Researcher: The starting design is a nanobody aimed at a DUF4288 domain-containing protein from Chitinophagaceae.

Target: MHWFVAKVVYQIIVGDGNHTPQFDEQIRLVSAVTKKDALAKAHEIGIQEQYAFKNHQQEMVNWKFINVPEIYTLDQLTDGMELYSRIEEPGDPKSYVAWLQTKSAQLQEQPVAELH

Nanobody: EVQLQASGGGLVQAGGSLRLSCAASGRTFSPRAEAWFRQAPGKEREFVTAIELSGGRTSYTDSVKGRFTISRDNAKNTVYLEMNSLKPEDTAVYYCATFRGSFRNFKLPSELAEYWGQGTQVTVSS

Here is the predicted structure of the unmutated complex.
Amino acid sequence: MHWFVAKVVYQIIVGDGNHTPQFDEQIRLVSAVTKKDALAKAHEIGIQEQYAFKNHQQEMVNWKFINVPEIYTLDQLTDGMELYSRIEEPGDPKSYVAWLQTKSAQLQEQPVAELH
Amino acid sequence: EVQLQASGGGLVQAGGSLRLSCAASGRTFSPRAEAWFRQAPGKEREFVTAIELSGGRTSYTDSVKGRFTISRDNAKNTVYLEMNSLKPEDTAVYYCATFRGSFRNFKLPSELAEYWGQGTQVTVSS
């Protein structure tokens, strides 16, 4: 039995879908004997965790499963191990970097929510 | 079904403080994020603050930064909003909400909220 890290991706659809496309990328731990079995299990999770509800504007909101585009073997937990890596090529790199710096500054200035 | 009970509102003078609570109850419940929104008369419901349940990341709208603090008690399944240095423009009904996911920017649009509390009135007099 081995552990795997799987990326499971959903599209969020509100009403008839006439809105800016939104996607939910989730990282999930999956245990299985082989990578093939882990991938099948991740797909099953993706399908089973599809969800729908009606928002306060009476529109249906759907998390529609798309696919599992990435899966990695997790051999051993070590300090500093890479769990996820993605190369980005944003259309406006200066805005992307400014956004990252803003998010980092916010983490440093905000109190840690009730973790103690 | 999940139920959210918002409480702690009231009338307070400008510069005063209030603490809102949002207690969640129901079946097994594990949202990704919880948030406070507010709605003043004649205005649309607006985002105030949010807390991500994994890791405790928080976000605040600019007008409340440094004055409001969101926190969560996992044992009680309750989210708190401490409001200090209150201003008359903070007058609104405050709603708590839960979300199945969170955005990269961690600003949570109201149309994606799964459950809402009934709201608690906050009135700040000058």

How does it sit?

Modeller: Every structure and effect here is a computed prediction, not a measurement. Numbering is sequential along each chain, with no antibody scheme. The binder's CDR1 residue R32 forms a salt bridge with target D24, while R57 in CDR2 rests on target L107, near the like-charged K103. In CDR3, R100 pairs with target E49 and lies against Y51 and W63. Binder F103, R104 and E111 meet target Q22, W99 and N55 respectively, and binder E114 contacts target Y51 and F53.

Researcher: Is predicted binding lost with F103->P?

Modeller: No, it is expected to be preserved. The binder's ring lies against target Q22, whereas proline finds no lasting contact, so that packing seems dispensable in this pose. The starting design remains the baseline.

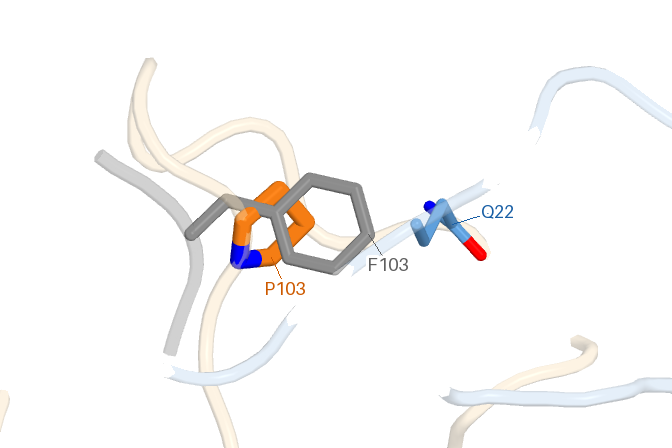
F103->P near target Q22, with the old side chain gray, the new one orange and target residues blue. Here and below, any dashes link polar atoms that lie close in one sampled model; some don't hold up in repeat predictions, and the text doesn't count them.

Researcher: Could T58->Y + E111->Y give the binder a tighter hold?

Modeller: Yes, a tighter hold is predicted. In CDR2, T58 has no stable partner, but Y58 reaches target E109, Q110 and P111. Binder Y111 keeps the backbone hydrogen bond to target N55, adding packing against V14 and a hydrogen bond to Q22. Tyrosine offers both a broad ring and a polar tip, which may suit these mixed surfaces, though neither mutation can be credited alone. This candidate becomes the baseline.

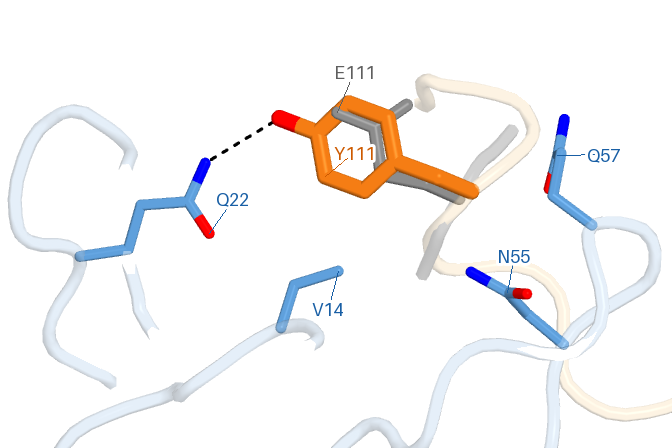
E111->Y among target V14, Q22, N55 and Q57.

Researcher: What happens when the binder carries R100->L + S110->D + Y111->F?

Modeller: Predicted binding deteriorates sharply, so the baseline stays. The candidate cannot be placed reliably, leaving only the old contacts to reason from. Leucine removes the long, charged side chain beside target Y51 and W63, phenylalanine lacks a hydroxyl for target Q22, and aspartate adds charge where serine has no steady contact. Any could contribute.

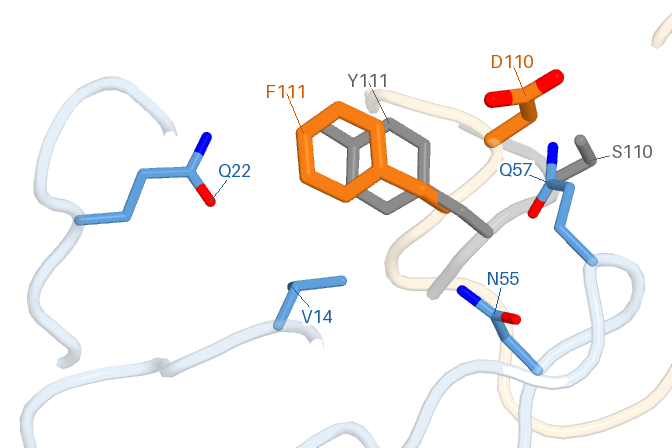
Y111->F and S110->D with target V14, Q22, N55 and Q57.

Researcher: Consider S110->Y + Y115->I. Does it raise, lower or preserve binding?

Modeller: It preserves predicted binding, and the baseline is unchanged. Binder Y110 gains packing against target Q57, while I115 gives up a faint contact with target Y51. These changes may be minor, or may cancel.

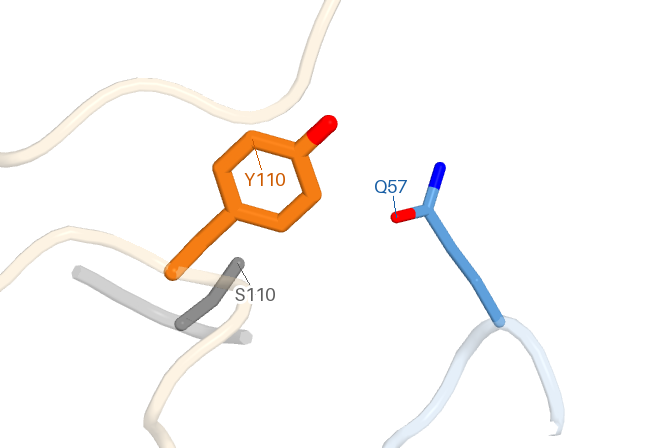
S110->Y beside target Q57.

Researcher: If the baseline acquires A113->T, which way does binding move?

Modeller: Downward, by prediction, so alanine stays. Either residue only grazes target F53. Elsewhere, binder F103 leaves target Q22, and binder R57 and R100 come near the like charges of target K103 and R28. The branched threonine may disturb CDR3, but its own contacts do not explain the decline.

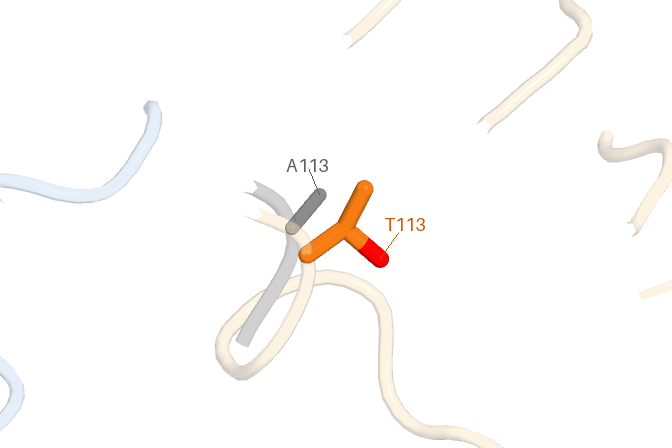
A113->T, with no target residue near enough to draw.

Researcher: Is binding lost with Y58->Q + R100->M + F103->L?

Modeller: Yes, modelled binding declines, and the candidate is set aside. It replaces the ring against target E109 through P111, the arginine against Y51 and W63, and the ring against Q22. With no dependable pose, the new contacts are unknown and the cause is unresolved.

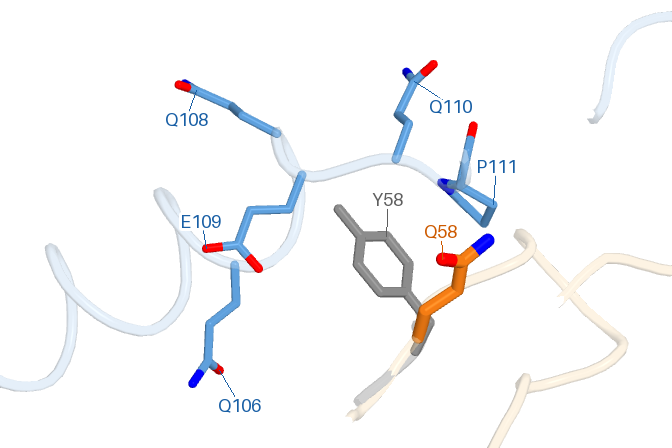
Y58->Q laid onto the earlier pose, with target Q106, Q108, E109, Q110 and P111.

Researcher: Could R100->Y + G101->Y + L112->F tighten the hold?

Modeller: No, the predicted hold is far looser, and the baseline stands. There, binder R100 and G101 lie by target W63, and binder L112 skims target I12, V14, Q22, F53 and V61. Three new rings might crowd this region, but the candidate's placement is too uncertain to tell.

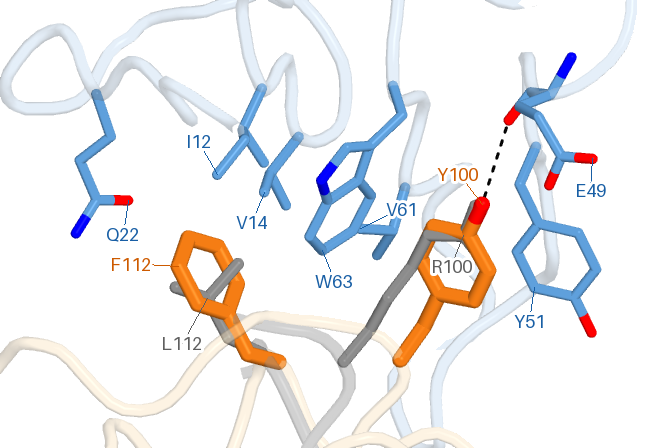
L112->F and R100->Y with target I12, V14, Q22, E49, Y51, V61 and W63.

Researcher: What happens to binding with R57->Y?

Modeller: It is predicted to improve, making this the baseline. Arginine only brushes target L107, whereas tyrosine settles against both K103 and L107. A neutral ring can plausibly cover the hydrocarbon parts of these helix residues without repelling the lysine. The pose also shifts, letting binder Y58 pack against target Q106, form a backbone hydrogen bond with it and hydrogen-bond to target E109.

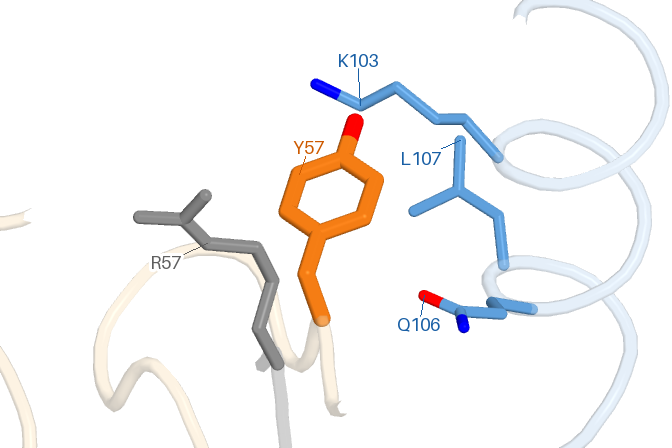
R57->Y beside target K103, Q106 and L107.

Researcher: Take Y58->N + Y115->F. Does that raise, lower or preserve binding?

Modeller: It lowers computed binding, so both tyrosines stay. In a shifted pose, binder N58 keeps the backbone bond with target Q106 but loses the packing there, and trades its hydrogen bond to E109 for one to Q110. Binder F115 loses a light touch on target Y51. Hydrogen bonds alone may not replace the ring at 58, although the two effects are not separated.

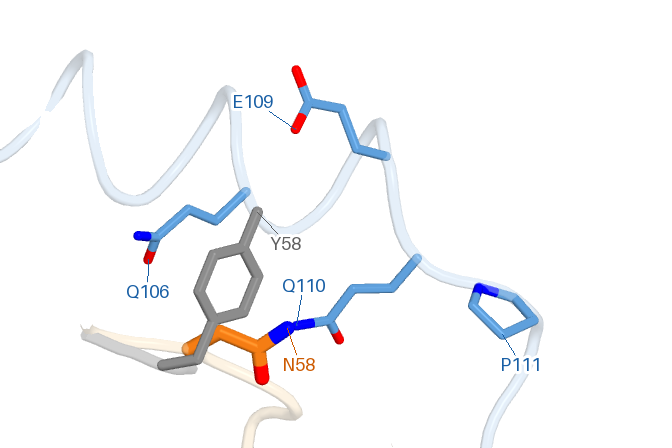
Y58->N with target Q106, E109, Q110 and P111.

Researcher: Suppose the baseline acquires S30->N + G101->I + R104->I. Where does binding go?

Modeller: Upward in the prediction, and all three carry forward. Binder I101 presses against target W63, which glycine scarcely reaches. The pose shifts, position 104 moves from target W99 to Q22, binder F103 leaves Q22, and binder F106 gains W99. Better nonpolar coverage of both tryptophans is a plausible reason. Position 30 has no steady contact before or after, but no mutation is tested alone.

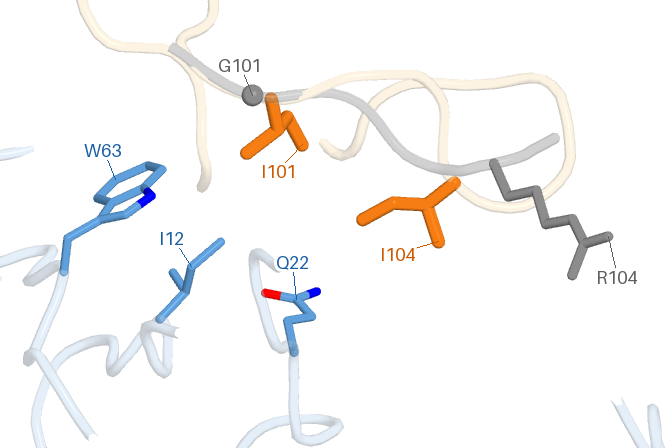
R104->I and G101->I with target I12, Q22 and W63, the old binder laid onto the new pose.

Researcher: Is binding lost with F103->Y?

Modeller: Yes, predicted binding declines, so phenylalanine is kept. Binder F103 now lies against target W99, and tyrosine fails to keep that contact, perhaps because its hydroxyl fits poorly. A position that tolerates proline in the starting pose appears to matter with this new partner.

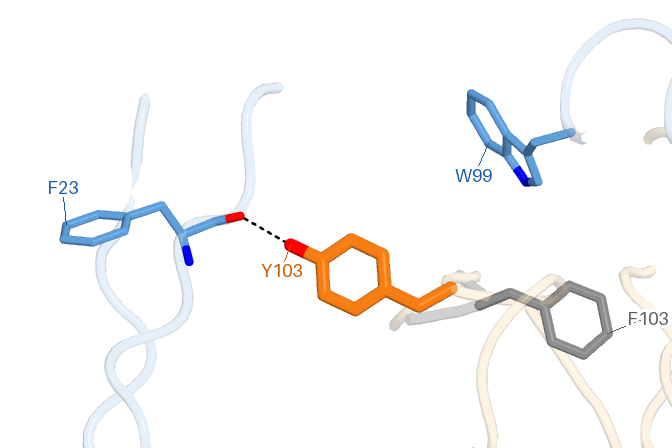
F103->Y near target F23 and W99.

Researcher: Could G55->P + R100->K give a tighter hold?

Modeller: No, the modelled hold stays similar, and neither is adopted. Proline in CDR2 turns a glancing contact with target L107 into packing. Lysine lies against target Y51 and W63 as arginine does, suggesting that either long, positive side chain can serve.

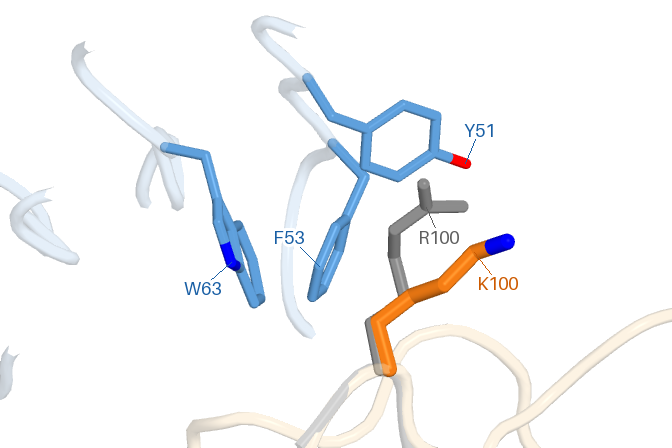
R100->K with target Y51, F53 and W63.

Researcher: What becomes of binding with G55->E + Y57->V + L112->V?

Modeller: It is predicted to deteriorate greatly, leaving the baseline in place. Binder E55 brings a charge yet, like glycine, hardly reaches target L107. Binder V57 packs against target W99 and K103, giving up L107, and the shorter V112 loses a faint contact with target I12. Poorer coverage of nonpolar surface may be responsible.

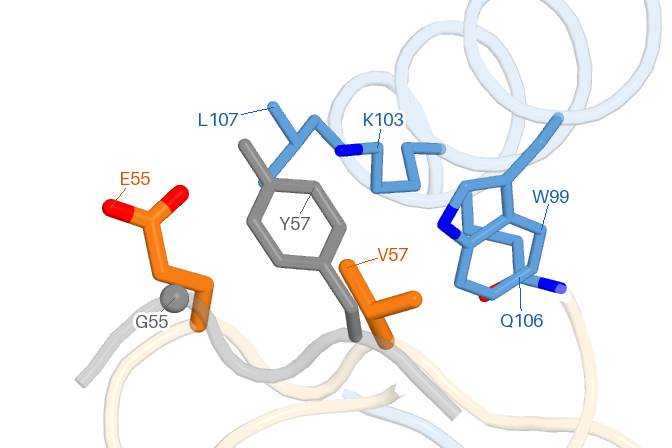
Y57->V and G55->E with target W99, K103, Q106 and L107.

Researcher: Consider Y57->E + F106->K. Is binding raised, lowered or preserved?

Modeller: Greatly lowered, according to the prediction, so the baseline holds. The pose shifts, and binder E57 only skims target K103 and Q106, losing tyrosine's packing on K103 and L107. Binder K106 loses the contact with target W99. This helix seems to favor rings over charges, even when glutamate could attract its lysine.

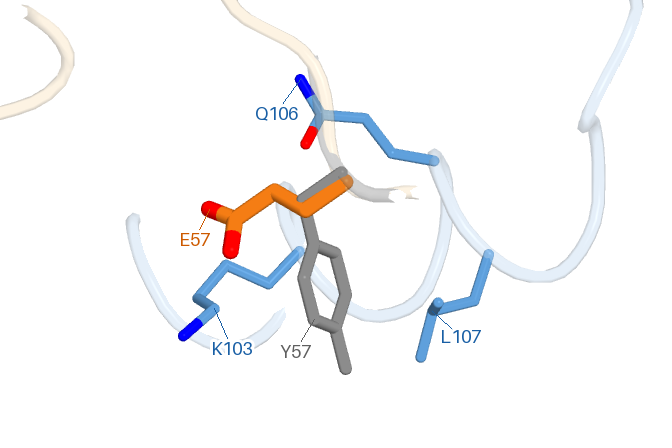
Y57->E beside target K103, Q106 and L107.

Researcher: If the baseline takes on F103->M + L112->K, which way does binding move?

Modeller: It is expected to fall, and neither mutation is kept. Methionine only brushes target W99, where phenylalanine packs. Binder K112 engages target V14 and Q22 more closely than leucine and hydrogen-bonds to Q22, but binder Y111 loses its own bond there. Binder F106 also gains target T102. The new contacts apparently fail to repay the losses.

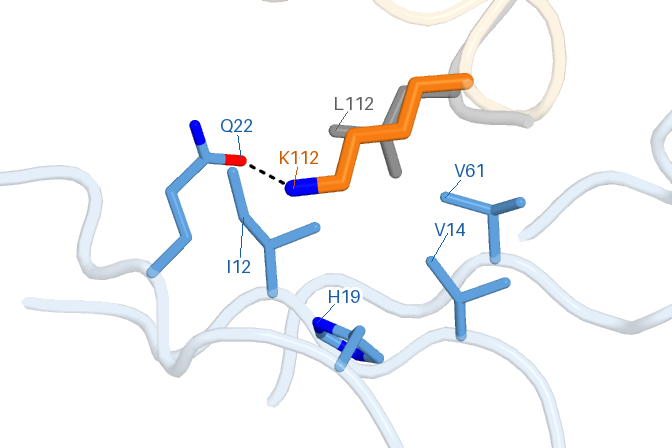
L112->K among target I12, V14, H19, Q22 and V61.

Researcher: Which design is best overall?

Modeller: The one carrying S30->N + R57->Y + T58->Y + G101->I + R104->I + E111->Y. Its predicted binding is far better than the starting design's, with moderate confidence in the interface.

Final design: EVQLQASGGGLVQAGGSLRLSCAASGRTFNPRAEAWFRQAPGKEREFVTAIELSGGYYSYTDSVKGRFTISRDNAKNTVYLEMNSLKPEDTAVYYCATFRISFINFKLPSYLAEYWGQGTQVTVSS

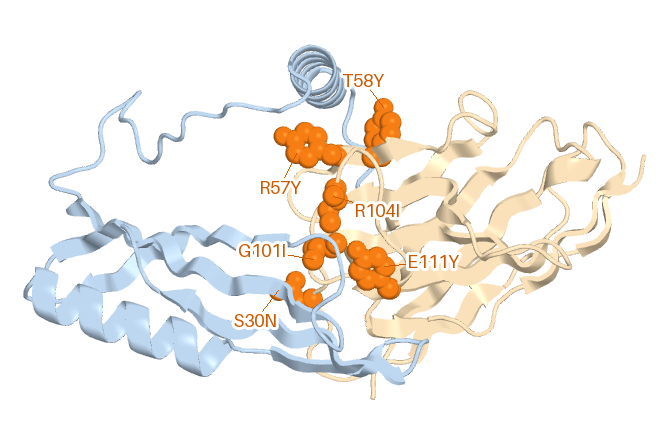
The final complex, with the target pale blue, the binder pale orange and side chains that differ from the start as orange spheres.

Researcher: What does this target want from a binder?

Modeller: The predictions favor aromatic rings along its helix: binder Y57 on target K103 and L107, binder Y58 on target Q106 and the nearby E109, and binder F103 and F106 on target W99. Across the strands, they favor a long, positive side chain at binder 100 against target Y51 and W63, isoleucines at 101 and 104 against target W63 and Q22, and tyrosine at 111 for target V14, Q22 and N55. Binder R32 keeps its salt bridge to target D24, binder E114 hydrogen-bonds to target Y51, and framework W116 rests on target H56.

They disfavor threonine at binder 113 and tyrosine at 103. Less certainly, since these come in combinations, they argue against replacing the rings at 57, 58 and 106 with smaller or charged residues, removing the charge at 100, or replacing L112.